# Mutational analysis of a nanobody against ribosomal protein eL18

The target was eL18, a protein of the large ribosomal subunit from Thermoprotei, or possibly one domain of it. The site spanned an N-terminal loop and helix and, nearer the C-terminus, a partly hydrophobic strand with its neighbouring loops and helices.

Target sequence: MRRVVTTNETMIETLRLLRSKAREKPVWGRVAELLSRPARRRPQVNLSKINRYASDGDFIIVPGKVLGTGKLNKKVTVAAFTFSAKAAQQITSAGGRILTLRDAVNEVQDYTKVKVLV

Starting nanobody sequence: DVQLQESGGGLVQAGGSLRLSCAASGSDDPLLVMGWWRQAPGKEREFVARILGGVRTTLADSVKGRFTISIDSAENTLALQMNRLKPEDTAVYYCFAESEYRYWGQGTQVTVSS

Predicted structure:
């Protein structure tokens, strides 16, 4: 039998989950669409952009990578496909949390606080 | 490619402790998720613990309060501290790492006797 072990198991599992949840909350369908783009076209969002658009307590979704450039002084939850080490440290140091996109699907409680940044 | 090498397994009495370690090599890119899964004889592999971005930990309910996962930044190794071990914890413990790809170690046997 031909089996192709995809080179991106994480992407496949993430997209499957997001798409399964899109019927309940359309935002997850939007996130899946953005994440499914070719790698060179996926969102890359730095801390300065998060700091500019976020308010304390926001749930930020980046359907791509969070970069460590810039400064973050707001307490936010940030979910992304991947993070640089610097970004993860700065978000946590500001009192916030990092999540994978798969974790975020079960952790969002107030969808009015959700912001998708690209 | 990333290579993962586990160590620290062995035989221990119920109520005892072990510390597992996992060394990662072969990648210059940061690994987003590192963690541990285990597989008991005749059972499916099950999640034990993970650490995201070096800072956010998640543990399976069956090990909460007994196991702690951490990164030793000086040695760049993943650790699993296992306390108050039970015979049910007997399994092969696999280190895993995940970025865009998922990597597995070869496993280390933990045996907890009554």
């Amino acid at each position: 039998m031909r089996r192709v072990v995809t080179t991106n198991e994480t992407m496949i599992e993430t997209l499957r989950l997001l798409r399964s949840k899109a019927r309940e909350k359309p935002v997850w369908g939007r996130v899946a669409e953005l994440l499914s783009r070719p790698a060179r076209r996926r969102p890359q969002v730095n801390l300065s952009k998060i700091n500019r658009y976020a308010s304390d307590g926001d749930f930020i979704i980046v359907p791509g990578k969070v970069l460590g450039t810039g400064k973050l002084n707001k307490k936010v939850t940030v979910a992304a496909f991947t993070f640089s080490a610097k970004a993860a440290q700065q978000i946590t140091s500001a009192g916030g949390r990092i999540l994978t996109l798969r974790d975020a699907v079960n952790e969002v409680q107030d969808y009015t606080k959700v912001k998708v940044l690209v | 490619d990333v290579q993962l090498q586990e160590s620290g397994g062995g035989l221990v009495q119920a109520g005892g402790s072990l510390r597992l370690s996992c060394a990662a090599s072969g990648s210059d890119d940061p690994l987003l998720v590192m963690g541990w899964w285990r597989q008991a004889p005749g059972k499916e592999r099950e999640f034990v613990a993970r650490i995201l971005g070096g800072v956010r930990t998640t543990l399976a309910d069956s090990v909460k309060g007994r196991f702690t996962i951490s990164i030793d930044s000086a040695e760049n190794t993943l650790a699993l501290q296992m306390n108050r071990l039970k015979p049910e914890d007997t399994a092969v413990y696999y280190c895993f790492a995940e970025s865009e790809y998922r990597y597995w170690g070869q496993g280390t046997q933990v045996t907890v006797s009554s």

All structures were computed, and each change in binding reflects a prediction of how well that variant formed the interface, not a measurement. Residues were numbered sequentially along each chain rather than by an antibody scheme. Each design was made from the best so far, called the current lead, with mutations in the binding loops CDR1, CDR2 or CDR3.

## 1. L32W and E100Q

Binder Leu32 (CDR1) lay against target Thr82 and Phe83, while Glu100 (CDR3) formed a salt bridge with target Arg42. With L32W and E100Q, the predicted complex stayed about as stable as before. Trp32 hydrogen-bonded to the target's Phe81 backbone and extended to Ile98 and Thr100, and Gln100 met Phe81. Losing the salt bridge and some CDR2 packing may have offset these gains.

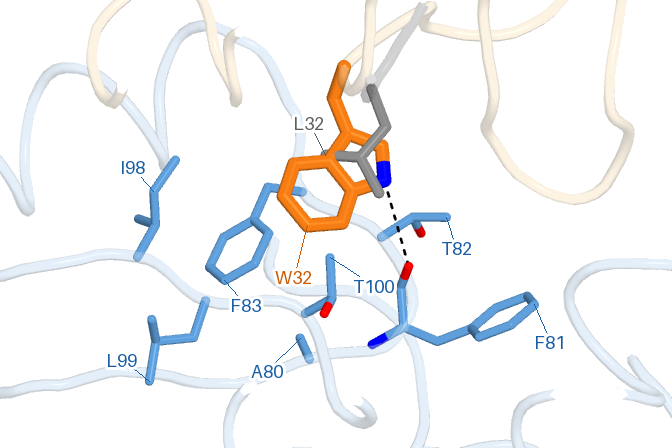
L32W beside target Phe81, Thr82 and Phe83, with the old side chain gray, the new one orange and target residues blue. Here and below, any dashes link polar atoms that lie close in one sampled model; the discussion ignores those that don't recur across predictions.

## 2. L52V and G53D

In CDR2, Leu52 covered the target strand at Ile98, Leu99 and Thr100, and Gly53 grazed target Ala88 and Ile98. L52V and G53D yielded a far looser binder in the prediction. No reliable pose emerged. A β-branched valine or a charge beside nonpolar residues could have been responsible.

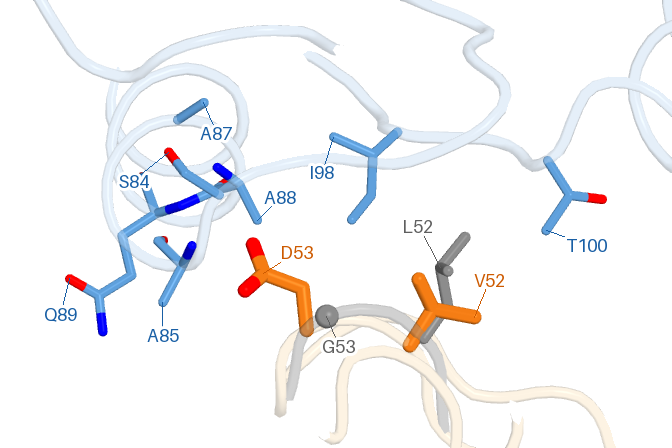
L52V and G53D, overlaid on the earlier pose, near target Ala88, Ile98 and Thr100.

## 3. E98S

Binder Glu98 (CDR3) hydrogen-bonded to target Thr10 and formed a salt bridge with target Arg102. The mutation was E98S, and the predicted hold on the target was far looser. The binder could not be placed with confidence. Serine, short and neutral, presumably could not replace the carboxylate's pairing with arginine.

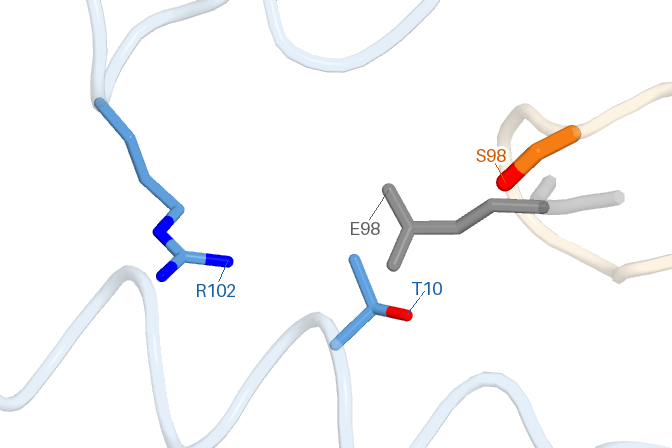
E98S with target Thr10 and Arg102.

## 4. L32P and V55S

Binder Leu32 contacted target Thr82 and Phe83, and Val55 (CDR2) contacted target Thr92 and Ile98. As for L32P and V55S, the nanobody was predicted to bind far worse. Its placement was uncertain. Proline may have distorted CDR1, or serine may have given up useful nonpolar packing.

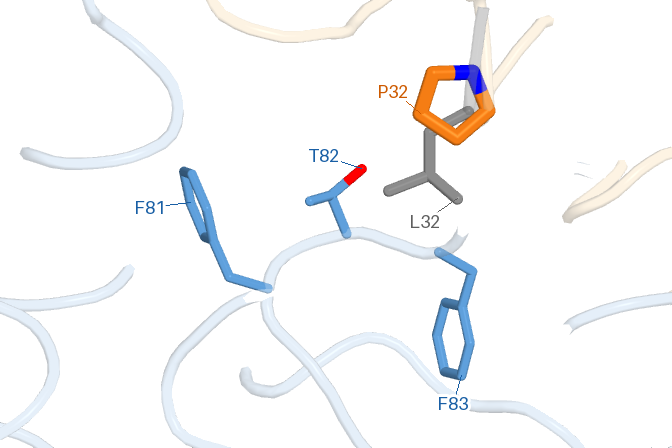
L32P, overlaid on the earlier pose, beside target Phe81, Thr82 and Phe83.

## 5. E98Y and E100D

The binder's Glu98 and Glu100 paired with target Arg102 and Arg42, respectively. Owing to E98Y and E100D, the modelled complex weakened greatly. No dependable structure resulted. Given design 3, losing the charge at position 98 was the likelier cause.

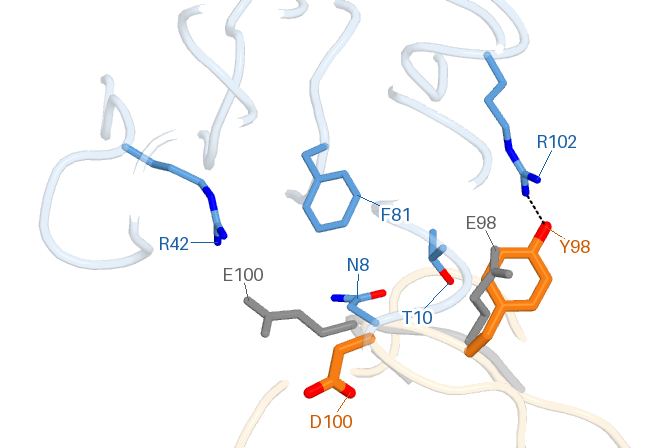
E98Y and E100D with target Thr10, Arg42 and Arg102.

## 6. L52A

Binder Leu52 rested on target Ile98, Leu99 and Thr100. L52A yielded a binder predicted to be roughly equivalent to the current lead. Ala52 only brushed target Asp103, and neighbouring CDR2 residues lost strand contacts. CDR1 may have compensated, as Asp29 paired with target Lys65 and Pro30 met target Phe83 and Ser84.

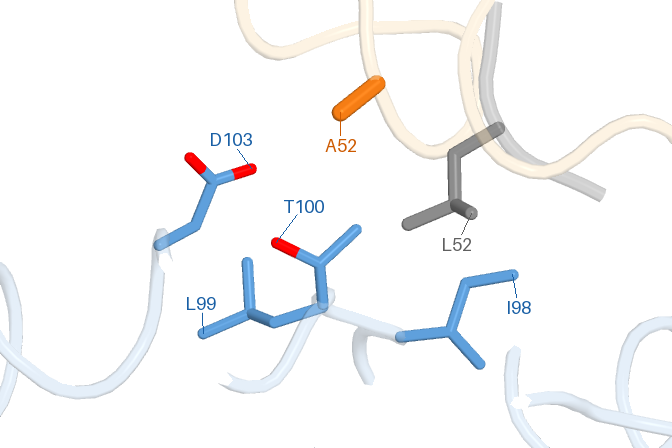
L52A with target Ile98, Leu99, Thr100 and Asp103.

## 7. E98W and R102L

Binder Glu98 engaged target Thr10 and Arg102, while the binder's own Arg102 (CDR3) touched target Glu9 and paired with Glu13. The mutations were E98W and R102L, and the computed hold was far looser. The pose was unresolved. Hydrophobic side chains could not preserve these salt bridges, which probably explained the decline.

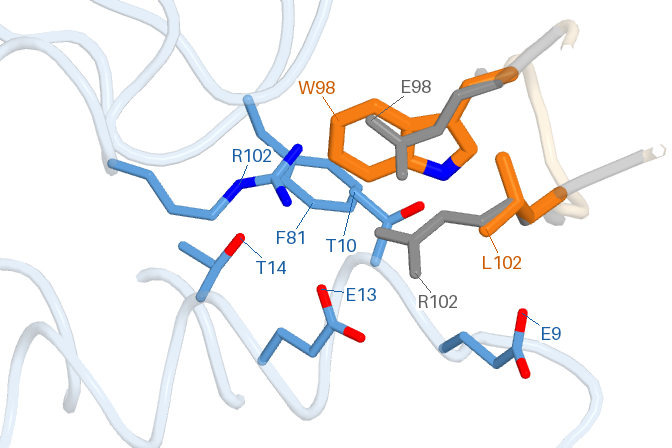
E98W and R102L, overlaid on the earlier pose, near target Thr10, Glu13 and Arg102.

## 8. L52I and E100L

Binder Leu52 sat on the target strand, and Glu100 paired with target Arg42. With L52I and E100L, the nanobody ended up binding worse in the prediction. No trustworthy contacts were available to distinguish altered branching at position 52 from loss of charge at position 100.

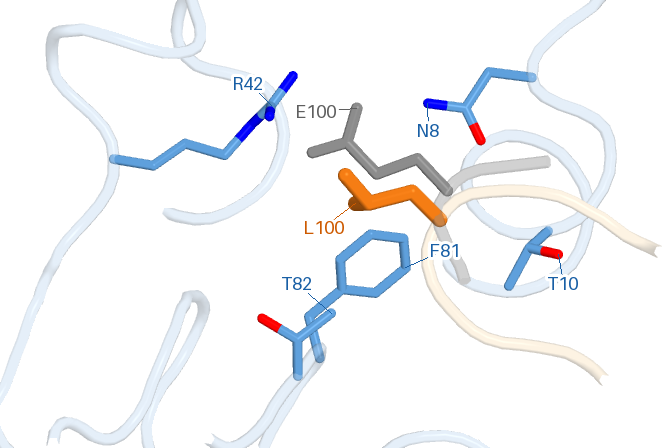
E100L with target Asn8, Arg42 and Phe81.

## 9. R56K and R102A

Binder Arg56 (CDR2) touched target Ile98 and Leu99 and paired with Glu107, while binder Arg102 paired with target Glu13. Owing to R56K and R102A, the predicted complex weakened sharply. It had no well-defined arrangement. Lysine kept its charge, so removal of the Glu13 salt bridge was a plausible cause, although neither mutation was tried alone.

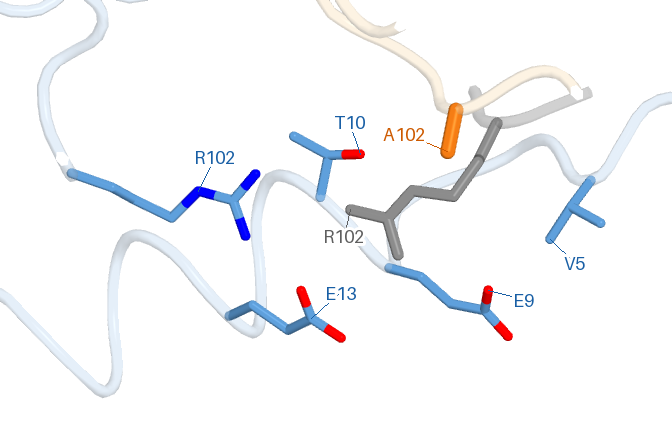
Binder R102A with target Glu9, Glu13 and Arg102.

## 10. R56Q

Although binder Arg56 paired with target Glu107, it also lay near the positively charged target Arg97. R56Q yielded a tighter predicted binder, which became the current lead. Gln56 packed against target Arg97 and Ile98 and hydrogen-bonded to the Ile98 backbone. This bond and relief of repulsion apparently outweighed the loss of some CDR2 packing and of the salt bridges to target Glu107 and Arg42.

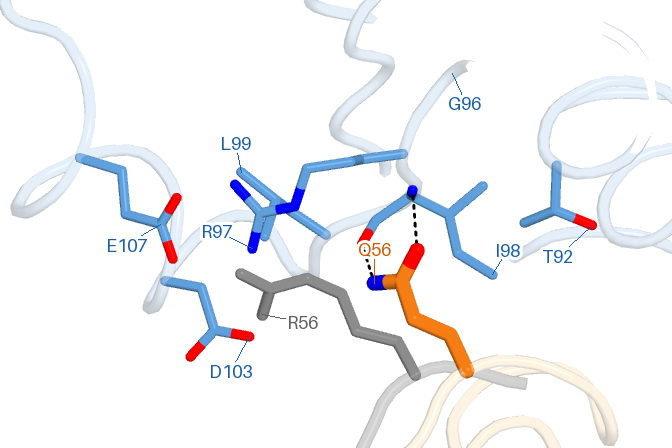
R56Q with target Arg97, Ile98 and Glu107.

## 11. E100L

In the current lead, binder Glu100 merely skimmed target Thr10. The mutation was E100L, and the predicted hold was neither appreciably tighter nor looser. Leu100 contacted target Asn8 and Phe81, with a backbone hydrogen bond to Thr10. The glutamate seemed to have contributed little, but leucine offered no clear advantage and was not retained.

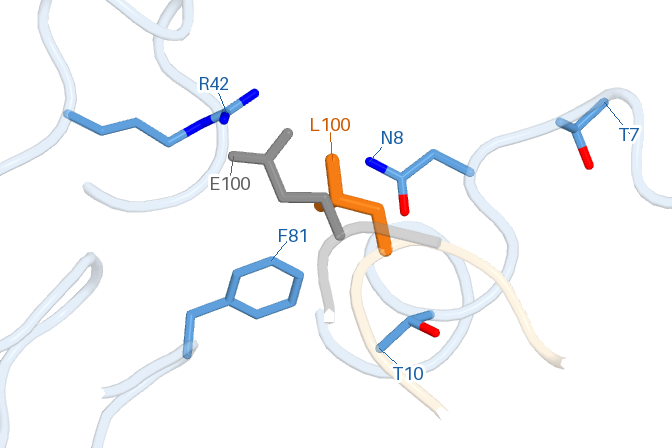
E100L with target Asn8, Thr10 and Phe81.

## 12. L52I

Binder Leu52 now contacted target Ile98 and Leu99. As for L52I alone, the nanobody was predicted to bind worse. Ile52 kept only Ile98, and salt bridges gained by CDR3 with target Arg42 and Glu9 did not compensate. Because alanine had been tolerated, β-branching seemed a likelier problem than lost contact alone, consistent with designs 2 and 8.

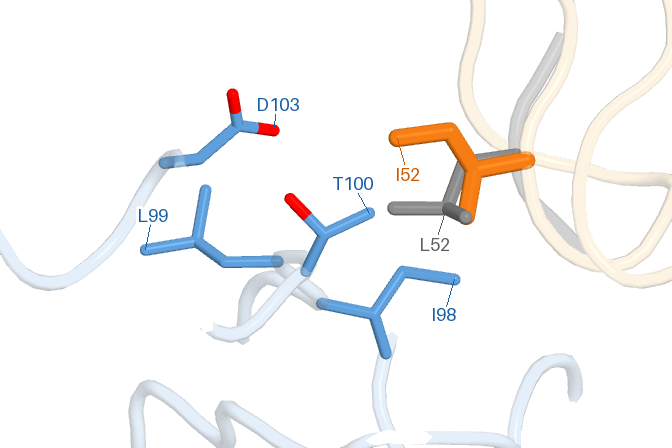
L52I with target Ile98, Leu99 and Thr100.

## 13. G53A and E100D

Binder Gly53 made marginal contact with target Ala88 and Ile98, as did Glu100 with target Thr10. Owing to G53A and E100D, the modelled complex strengthened, and both were carried forward. Ala53 remained peripheral, whereas Asp100 hydrogen-bonded to target Asn8 and made backbone-to-backbone bonds with Glu9 and Thr10. The shorter acid may have let CDR3 settle against the start of the helix, although its contribution was not isolated.

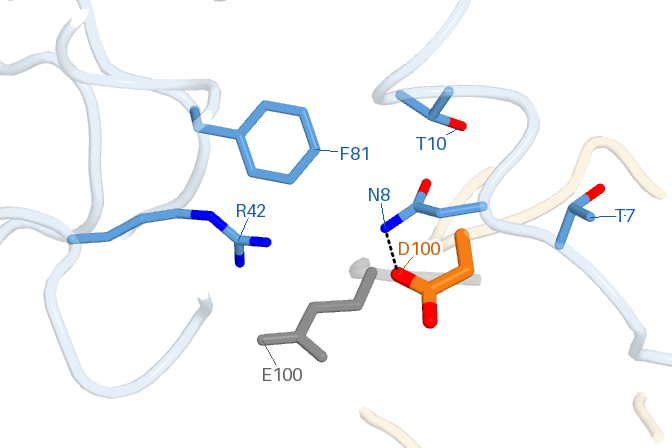
E100D with target Thr7, Asn8 and Thr10.

## 14. V55T and S99N

Binder Val55 now lay against target Ala88 and Gln89, and Ser99 (CDR3) made a backbone hydrogen bond with target Thr10. V55T and S99N yielded a looser predicted binder. Both new residues kept the same contacts, which therefore did not explain the decline.

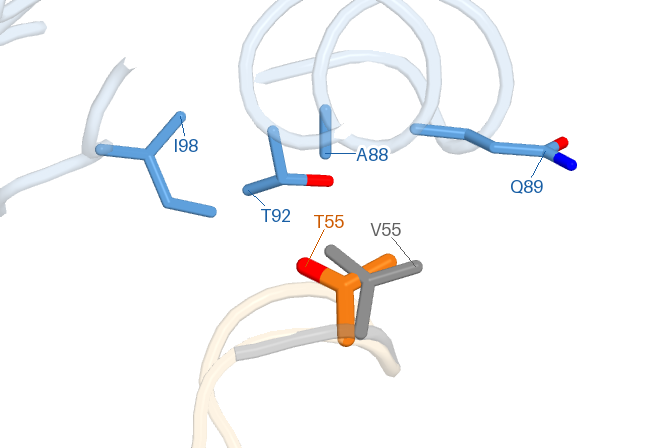
V55T with target Ala88, Gln89 and Thr92.

## 15. S99E and Y101M

In CDR3, Ser99 bonded to target Thr10, while Tyr101 touched target Val5 and Glu9 and hydrogen-bonded to the Thr7 backbone. The mutations were S99E and Y101M, and the computed hold was about the same, so neither was kept. Glu99 preserved the backbone bond, and Met101 touched only Glu9. Hydrogen bonds to target Thr7, Asn8 and Glu9 disappeared, leaving the tolerance unexplained.

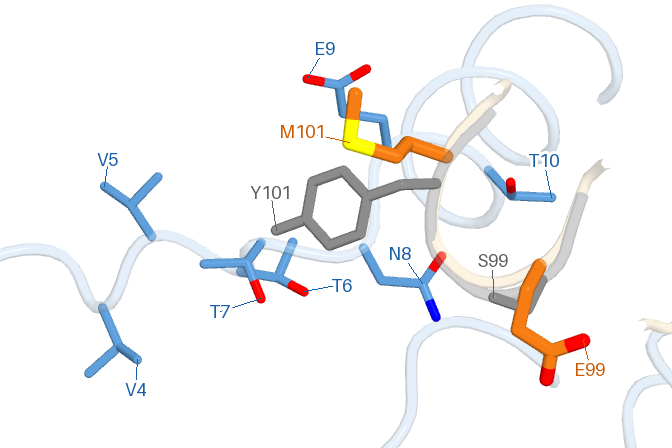
S99E and Y101M with target Val5, Thr7, Glu9 and Thr10.

## 16. P30F and V33I

Neither Pro30 nor Val33, both in CDR1, contacted the target consistently. With P30F and V33I, the nanobody ended up binding better in the prediction and became the current lead. Phe30 lightly touched target Phe83, and Ile33 just reached target Thr100 and Arg102. Such faint contacts hardly explained the gain, which may have involved the shape of the loop.

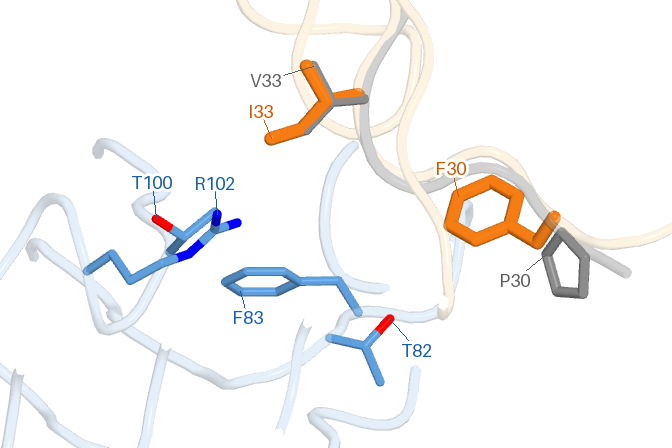
P30F and V33I with target Phe83, Thr100 and Arg102.

## 17. Q56E and S99R

Binder Gln56 lay against target Arg97 and bonded to the Ile98 backbone, while Ser99 bonded to target Thr10. Owing to Q56E and S99R, the predicted complex weakened greatly. Glu56 gained a salt bridge with Arg97 but lost the backbone bond, probably because it lacked glutamine's amide donor. Arg99 kept its backbone bond, but binder Asp100 lost hydrogen bonds to target Asn8 and Thr10, so either mutation could have contributed.

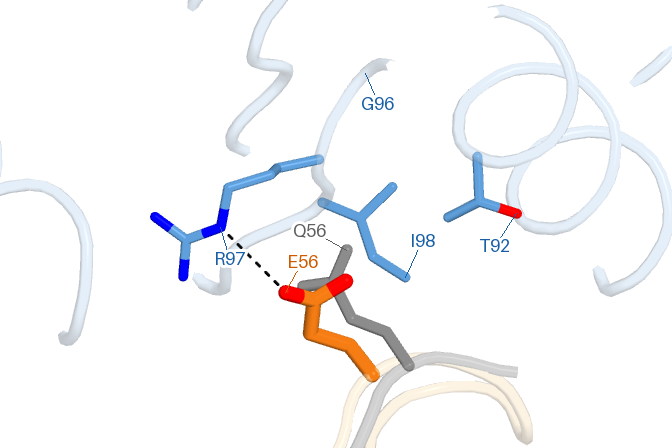
Q56E with target Arg97 and Ile98.

## 18. L52F and D100A

Binder Leu52 covered target Ile98 to Thr100, and Asp100 bonded to target Asn8, Glu9 and Thr10. L52F and D100A yielded a binder predicted to be looser. Phe52 kept the strand contacts and added target Phe83, whereas Ala100 retained only a backbone bond to Thr10. The depleted CDR3 network probably outweighed any benefit from the ring.

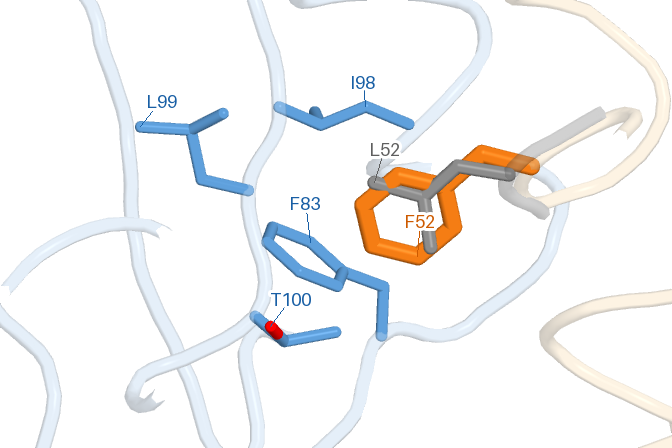
L52F with target Phe83, Ile98, Leu99 and Thr100.

## Final design and interface preferences

Design 16 was the best overall, carrying P30F, V33I, G53A, R56Q and E100D. It was predicted to bind far better than the starting nanobody, through a confidently modelled interface.

Final sequence: DVQLQESGGGLVQAGGSLRLSCAASGSDDFLLIMGWWRQAPGKEREFVARILAGVQTTLADSVKGRFTISIDSAENTLALQMNRLKPEDTAVYYCFAESDYRYWGQGTQVTVSS

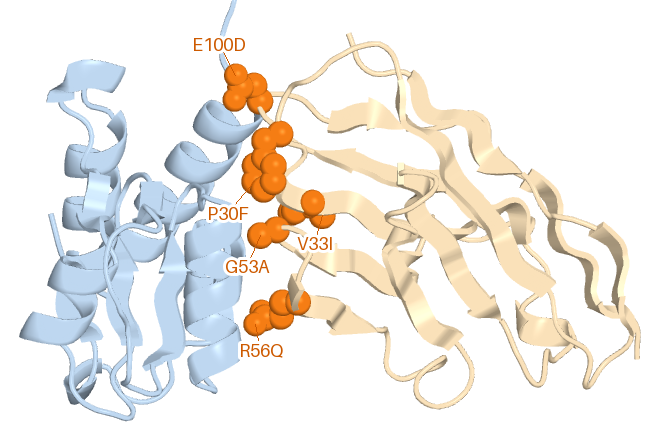
The final complex, with the target pale blue, the binder pale orange and side chains that differ from the start as orange spheres.

In CDR3, the predictions favoured polar, charge-matched side chains: Glu98 facing target Arg102, binder Arg102 facing target Glu13, and a short Asp100 bonded along target Asn8 to Thr10. Only the importance of Glu98 was shown by a single mutation. In CDR2, they favoured Leu52 on the target strand and a neutral amide, Gln56, bonded to its backbone. Binder Arg50 paired with target Asp103 but was never varied, and nonpolar Leu32 and Val55 completed the packing. Phe30, Ile33 and Ala53 at the binder's periphery were favoured only as parts of paired mutations.

The predictions argued against removing the charge of binder Glu98 or placing a β-branched residue at position 52 and, less directly, against an acid at position 56 or a polar residue at position 55. Added salt bridges or broader packing did not reliably improve predicted binding, and the clearest new contacts in improved designs were hydrogen bonds, largely to the target backbone.